Interviewer: A lysine heads a run of four leucines on one strand of our target, a cupin domain protein from the Bacteroidota/Chlorobiota group.

The target sequence, possibly one domain of the protein, is: MDTIQEKILPKLLLLDKKDQHKVLRVTGEAGMSMPEHISTKEAVVIIQEGEATFEIDHKNYNLKKDDVFIIPAGAKHKLDIQSNFQAVVIMDIDSQIEFIN

The starting design, a 94-residue minibinder, is: NEFYVLSDDGLDEAAKKKYLRRVLRRVLKILFKALKKGGVGNVSPKRLVKIIEIVFRYAEKRGVNLNQQDEDEDEDLSWLKDLRKYLKDFKASQ

Computed backbone of the complex, before any changes:
Amino acid sequence: MDTIQEKILPKLLLLDKKDQHKVLRVTGEAGMSMPEHISTKEAVVIIQEGEATFEIDHKNYNLKKDDVFIIPAGAKHKLDIQSNFQAVVIMDIDSQIEFIN
Amino acid sequence: NEFYVLSDDGLDEAAKKKYLRRVLRRVLKILFKALKKGGVGNVSPKRLVKIIEIVFRYAEKRGVNLNQQDEDEDEDLSWLKDLRKYLKDFKASQ
């Protein structure tokens, strides 16, 4: 498994893990990316600041401040950050992130 | 490791609640804006309502009062009242 250096990966911060859902804060800077991965359960993405390109099941989405998007369970997706980026991701407490490469 | 729970990181409970309150309010503002527009991206109004309910329940279970004024903030919270009314009216129309 290829390991991406910390400076090129967005940070994922788990805010609290006491319920049926978990909330993650995703932050990053222009040029950072996440390689292709899946969530085992659906993920709700809410963009708070910045802009990123999401490729989800071979379709490209340019998401920016105020956008909301649902990534289906098991859908292969990757993320390229275009500008200083902050988002919140909501998913089932049992959802797992699995990198494919 | 950026994936681990922060509940035992040494922050007092008030600081954790204040941080979470601010994050969740920003989330709700975005969701409300999208709901008023009749949806956004691949997310329907019905899905937005359910997501908003998840956020409210998430805050409640953690004792986060979304109406509590933070010190040093002059935030108008009337939008929260508007959101709750909008949700009530939306559900009544289903």

How are its variants judged?

Designer: Every structure and every change in binding comes from a computer model assessing predicted interfaces, and none is measured. Each trial makes one or more replacements in the reference, the best design so far, and is compared with it.

Interviewer: What does Y58F do in the binder's second helix?

Designer: Predicted affinity stays about the same, so the start remains the reference. Binder Tyr58 hydrogen-bonds to the backbone of target Asp16 and rests against target Val23. Phenylalanine lacks the hydroxyl for that bond but touches the target's Leu15, Asp16 and Val23. The added packing may offset the loss.

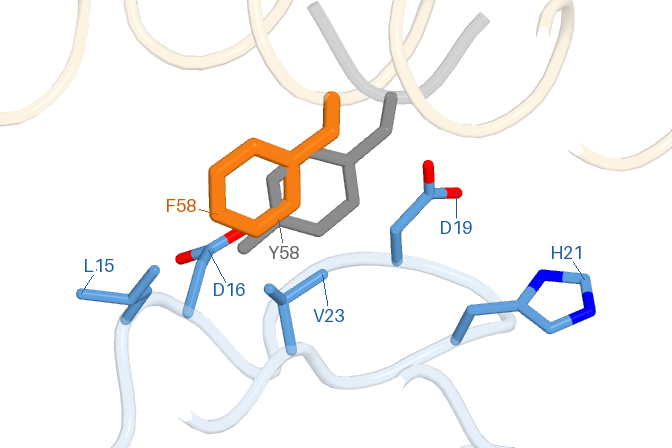
Y58F is shown with target Leu15, Asp16, Asp19, His21 and Val23, with the old side chain gray, the new one orange and the target's residues blue. Dashes in these pictures mark polar contacts in a single prediction; the discussion ignores those that don't recur across predictions.

Interviewer: And L6E, in the binder's opening loop?

Designer: It is predicted to boost binding and becomes the reference. The leucine simply lies against target Leu13. Glutamate keeps that contact and forms a salt bridge with target Lys11, while its backbone hydrogen-bonds to the backbones of target Leu12 and Leu14. The charge pair plausibly helps align the loop along the target strand.

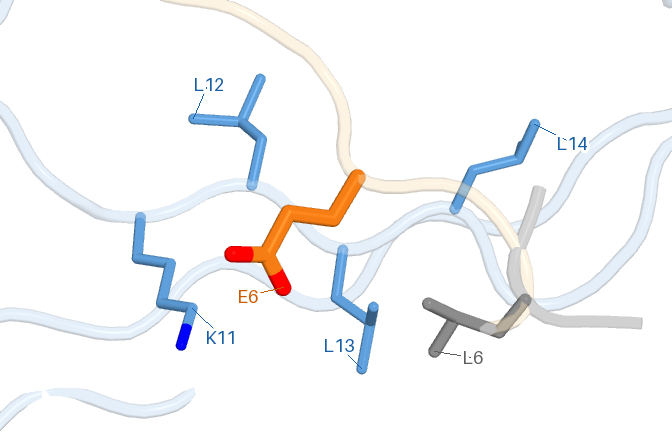
L6E is shown with target Lys11, Leu12, Leu13 and Leu14, with the old binder laid onto the new pose.

Interviewer: How does R47Q fare in the second helix?

Designer: It comes out behind in the prediction, so binder Arg47 stays. The arginine forms a salt bridge with target Glu42, whereas glutamine sits against target Ile70. A shorter, neutral side chain probably cannot make up for the lost attraction between charges.

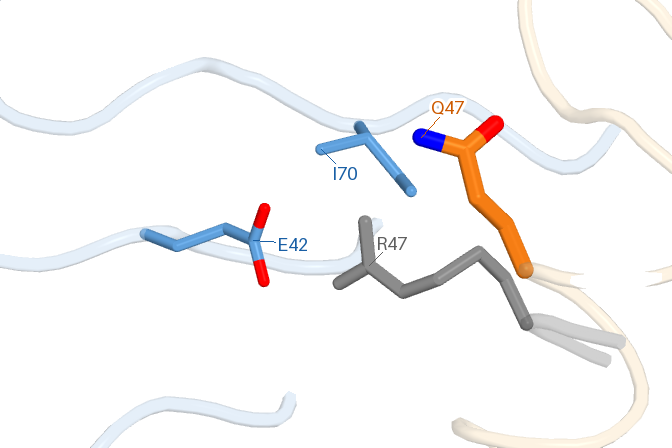
R47Q is shown with target Glu42 and Ile70.

Interviewer: What about N42M with V43I, in the loop between the first two helices?

Designer: The pair is computed to be strongly unfavorable and is dropped. In the reference, binder Asn42 touches target Phe69 and hydrogen-bonds to the backbone of target Ile70, while binder Val43 nestles against the target's Val68, Phe69 and Ile70. The variant cannot be placed reliably on the target. Losing the amide or crowding a snug site could be responsible, but the trial does not separate them.

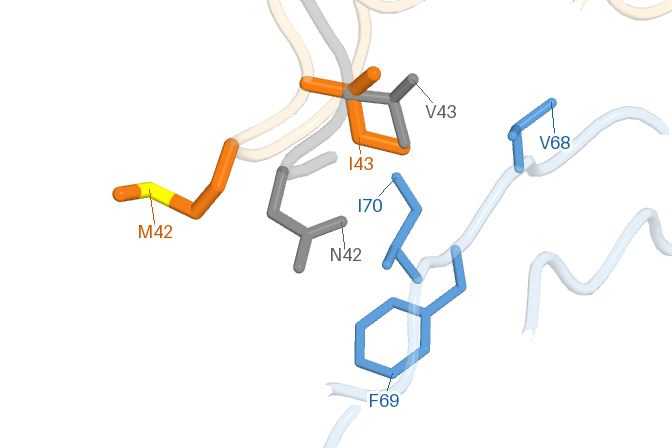
N42M and V43I are shown with target Val68, Phe69 and Ile70.

Interviewer: What happens with V40L in that same loop?

Designer: Predicted affinity decreases, and the reference stands. Valine contacts target Val68, but leucine meets target Asp67 instead. The longer side chain seems to exchange a hydrophobic partner for a charged one that suits it less.

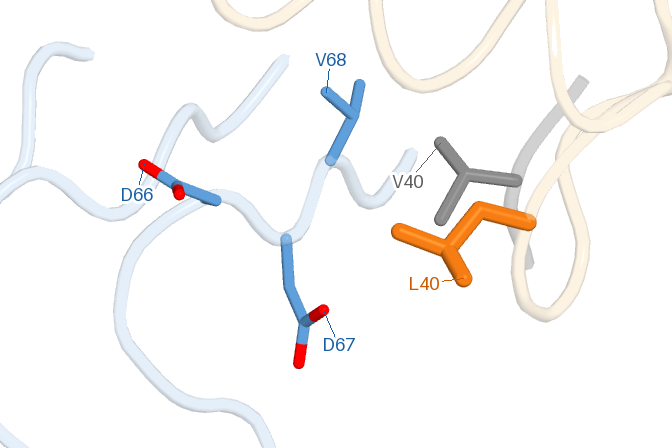
V40L is shown with target Asp66, Asp67 and Val68.

Interviewer: And the two loop replacements E6K and V43L together?

Designer: They are expected to hurt badly, and neither is kept. Lysine puts a positive charge where binder Glu6 pairs with target Lys11, and leucine reshapes the side chain facing the target's Val68, Phe69 and Ile70. Either could disrupt the interface, but no trustworthy bound arrangement emerges to show the new contacts.

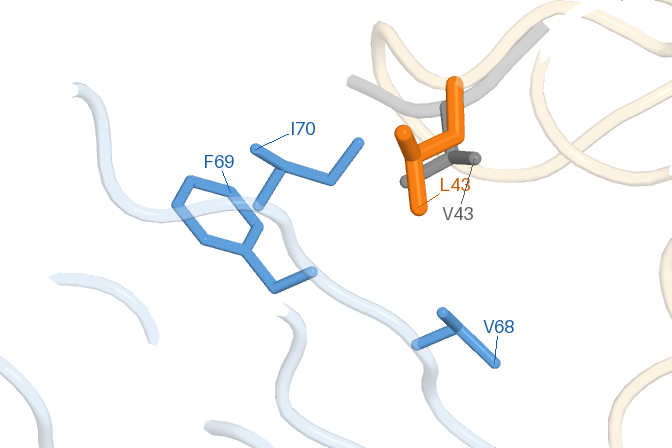
V43L is shown with target Val68, Phe69 and Ile70, with the variant laid onto the earlier design's pose.

Interviewer: What does L48F do in the second helix?

Designer: It falls far behind in the prediction and is set aside. Binder Leu48 only grazes target Val68, and the variant's position on the target is uncertain. So slight a contact does not explain the large loss, though the ring might crowd the interface or the binder's own helices.

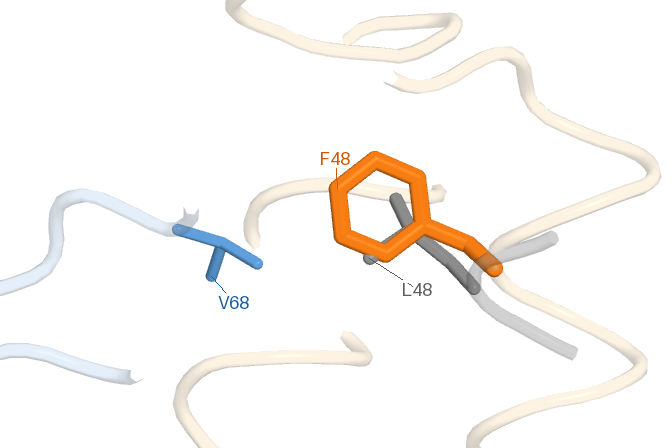
L48F is shown with target Val68.

Interviewer: How about V27M in the first helix, with Y58N in the second?

Designer: Together they are predicted to diminish binding sharply, so the reference is unchanged. Binder Val27 sits against target Val88, and binder Tyr58 reaches the target's Asp16 and Val23. The variant has no dependable bound structure. Methionine may be too long, or asparagine a poor substitute for an aromatic ring, but neither can be blamed alone.

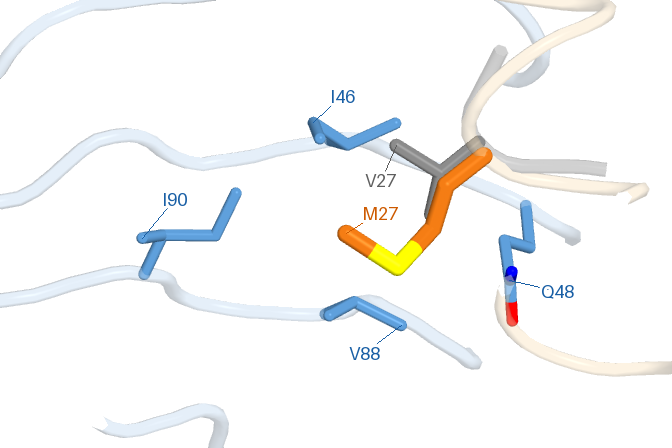
V27M is shown with target Ile46, Gln48, Val88 and Ile90.

Interviewer: What comes of D8L in the opening loop?

Designer: Predicted affinity increases greatly, and D8L joins L6E in the reference. Aspartate only brushes target Leu14, whereas leucine settles against target Leu13 and Leu15. Side chains alternate sides along a strand, so those leucines form one hydrophobic surface. Covering it with a nonpolar side chain is likely much better than offering a carboxylate, which is costly to take out of water.

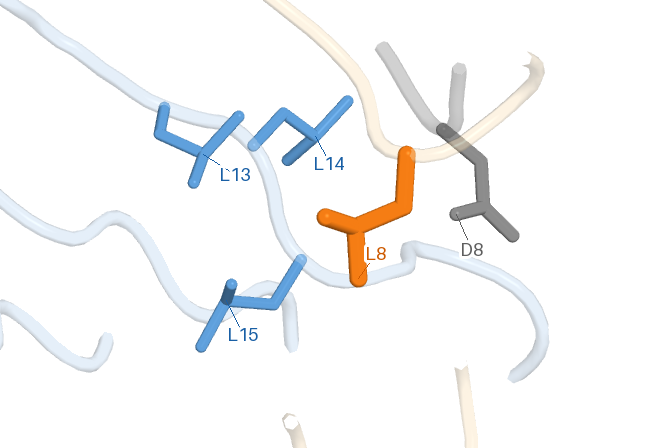
D8L is shown with target Leu13, Leu14 and Leu15.

Interviewer: And R26Q in the first helix, with V40S in the loop after it?

Designer: The pair comes out ahead in the prediction, and both are carried forward. Binder Arg26 hydrogen-bonds to target Gln86 and the backbone of target Gln48, but lies near the like charge of target Arg25. Glutamine removes that charge and hydrogen-bonds to Gln48. Binder Ser40 keeps valine's contact with target Val68 and adds a hydrogen bond to its backbone.

Packing also shifts elsewhere: binder Phe3 gains target His37, for example, while binder Glu6 loses target Leu13. Reduced repulsion and the new backbone bond are both plausible contributors, and their shares are unknown.

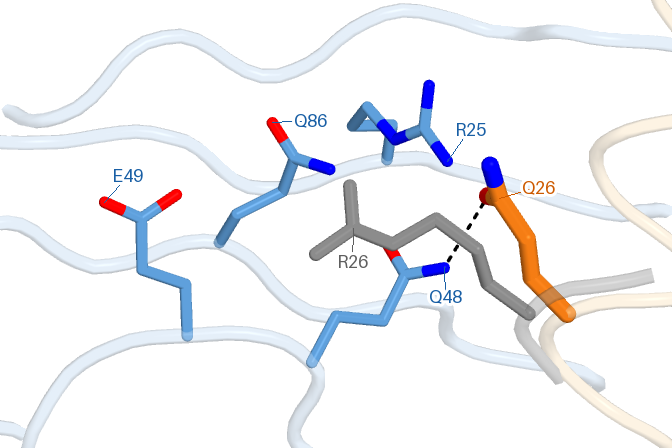
R26Q is shown with target Arg25, Gln48, Glu49 and Gln86.

Interviewer: What about D12S, in the loop before the first helix?

Designer: It is computed to be neutral and is not adopted. Neither aspartate nor serine keeps a lasting contact with the target, which is probably why the choice matters little.

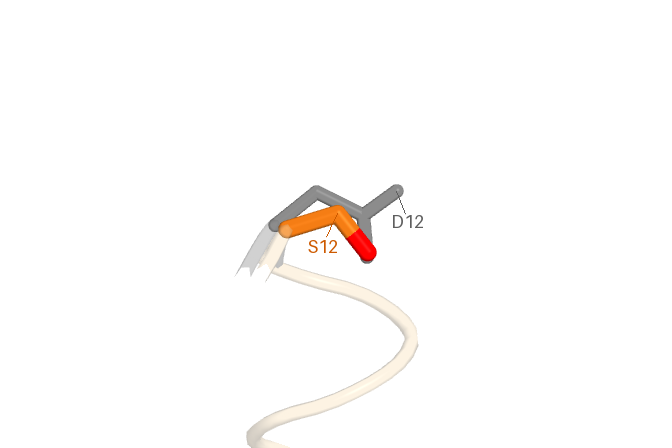
D12S is shown with no target residue close enough to be drawn.

Interviewer: How does S40I fare?

Designer: It is computed to be unfavorable, so binder Ser40 stays. Isoleucine still touches target Val68, but its side chain cannot hydrogen-bond to that backbone. Among other shifts, binder Lys33 loses its packing with target Asp66, and binder Leu48 with target Val68. Alongside V40L, this suggests that larger hydrophobic side chains suit the position poorly, though it does not measure the effect of V40S alone.

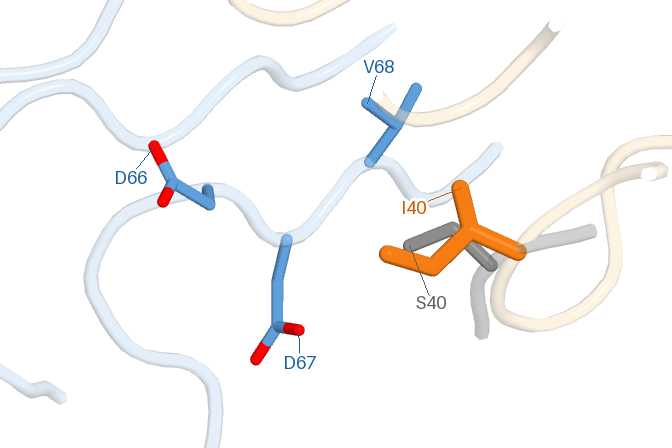
S40I is shown with target Asp66, Asp67 and Val68.

Interviewer: What does E6R do in the opening loop?

Designer: This replacement is expected to hurt, and binder Glu6 is retained. Arginine preserves the backbone hydrogen bonds with target Leu12 and Leu14 but loses the salt bridge to target Lys11. Some distant contacts go too, including binder Phe3 with target His37. Since the backbone pairing survives, the negative charge itself appears useful.

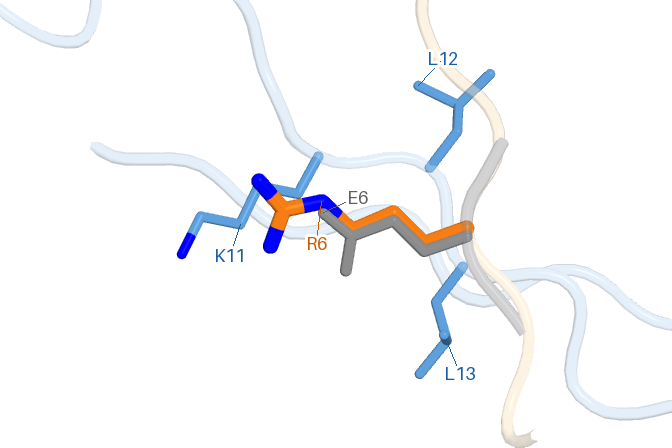
E6R is shown with target Lys11, Leu12 and Leu13.

Interviewer: And F3L, earlier in that loop?

Designer: The prediction has it about level with the reference, which keeps binder Phe3. The ring lies among the target's Leu12, Met34, His37, Ile97 and Phe99, and leucine reaches all of them except His37. This patch seems to accept hydrophobic bulk whether or not it is aromatic.

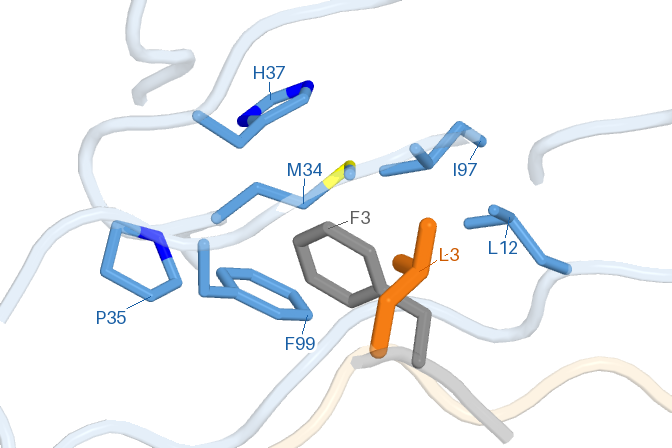
F3L is shown with target Leu12, Met34, Pro35, His37, Ile97 and Phe99.

Interviewer: What happens with L87V in the third helix?

Designer: Predicted affinity is essentially unchanged, and binder Leu87 stays. Neither side chain engages the target consistently, so the trial says little about the interface.

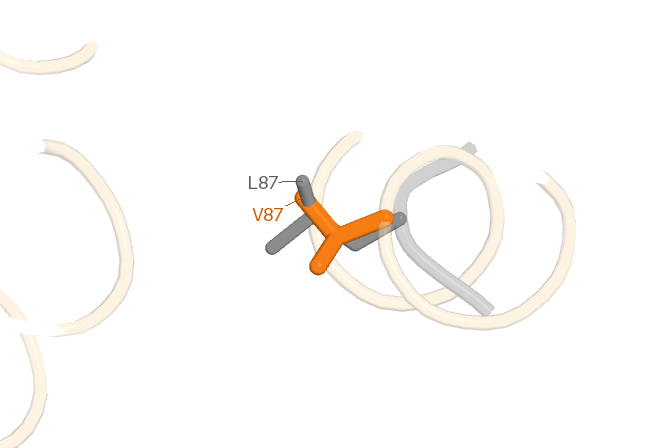
L87V is shown with no target residue near enough to be drawn.

Interviewer: How about E2M, near the binder's amino terminus?

Designer: It is expected to make little difference and is not kept. Glutamate and methionine both lean against target Phe99. That contact may need only the carbon stretch that both side chains supply.

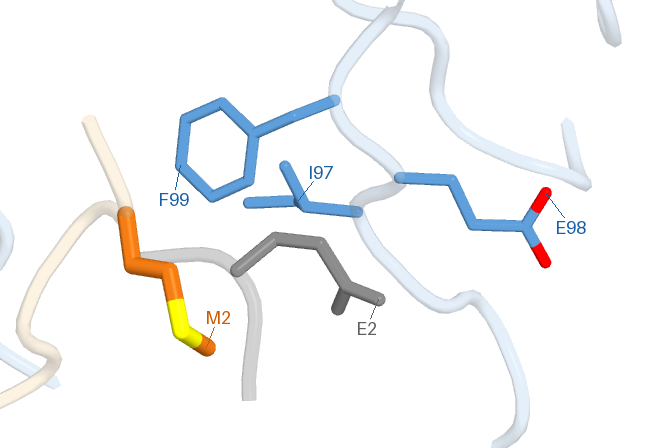
E2M is shown with target Ile97, Glu98 and Phe99.

Interviewer: And S7L in the opening loop?

Designer: It is predicted to diminish binding, so binder Ser7 remains. Serine skims target Leu13 and Leu14, while leucine makes fuller contact with Leu14. The first helix gains some packing too. However, binder Glu6 loses its salt bridge to target Lys11, binder Phe3 leaves target His37, and binder Tyr58 loses a hydrogen bond to target Asp16. Fitting the larger side chain may shift the binder at the expense of more useful contacts.

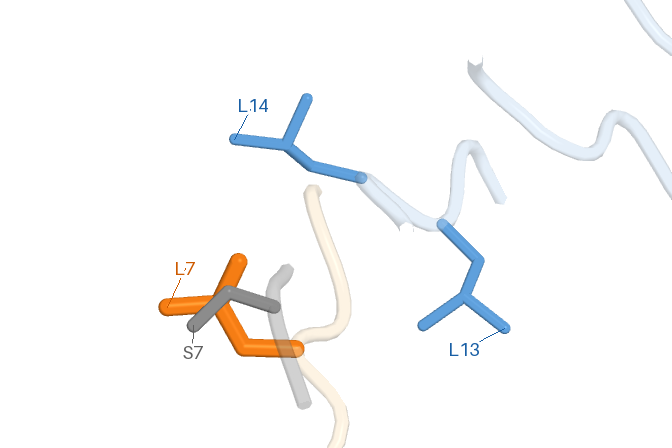
S7L is shown with target Leu13 and Leu14.

Interviewer: Which design ranks highest overall?

Designer: The one carrying L6E, D8L, R26Q and V40S. It comes out far ahead of the start in the prediction, and its interface is modelled with confidence, although real binding is untested.

Its sequence is: NEFYVESLDGLDEAAKKKYLRRVLRQVLKILFKALKKGGSGNVSPKRLVKIIEIVFRYAEKRGVNLNQQDEDEDEDLSWLKDLRKYLKDFKASQ

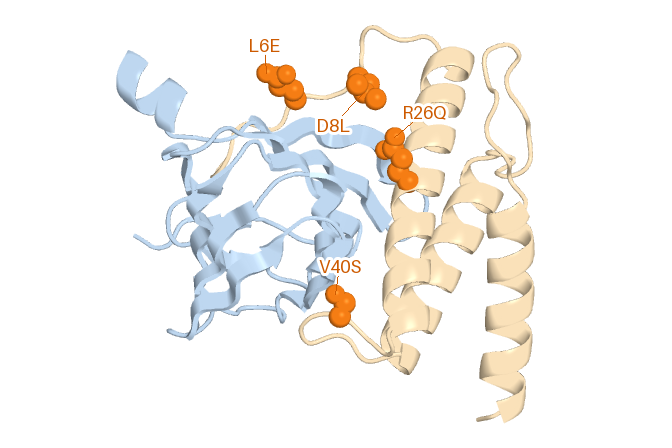
The whole final complex is shown with the target pale blue, the binder pale orange and the side chains that differ from the start as orange spheres.

Interviewer: What does this target want from a binder?

Designer: The predictions favor an opening loop that pairs with the target's leucine-rich strand. That means glutamate at binder position 6 for target Lys11, leucine at 8 for target Leu13 and Leu15, and a small serine between them. At position 3, either phenylalanine or leucine covers the patch around target Met34 and Phe99.

Along the target's Val68 to Ile70, they favor binder Ser40 and Asn42, whose polar side chains bond to the backbone, beside a compact Val43. In the helices, the preferred design has a neutral Gln26 by target Gln48, Val27 against target Ile46 and Val88, a positive Arg47 for target Glu42, and an aromatic ring at 58 by target Val23. The evidence for binder positions 26, 27, 42 and 43 comes only from paired replacements, so it is less certain.

The predictions argue against a positive charge at binder position 6, losing the charge at 47, and larger hydrophobic side chains at 7, 40 or 48. They favor added hydrophobic bulk where it meets a nonpolar surface and leaves the surrounding salt bridges and hydrogen bonds intact.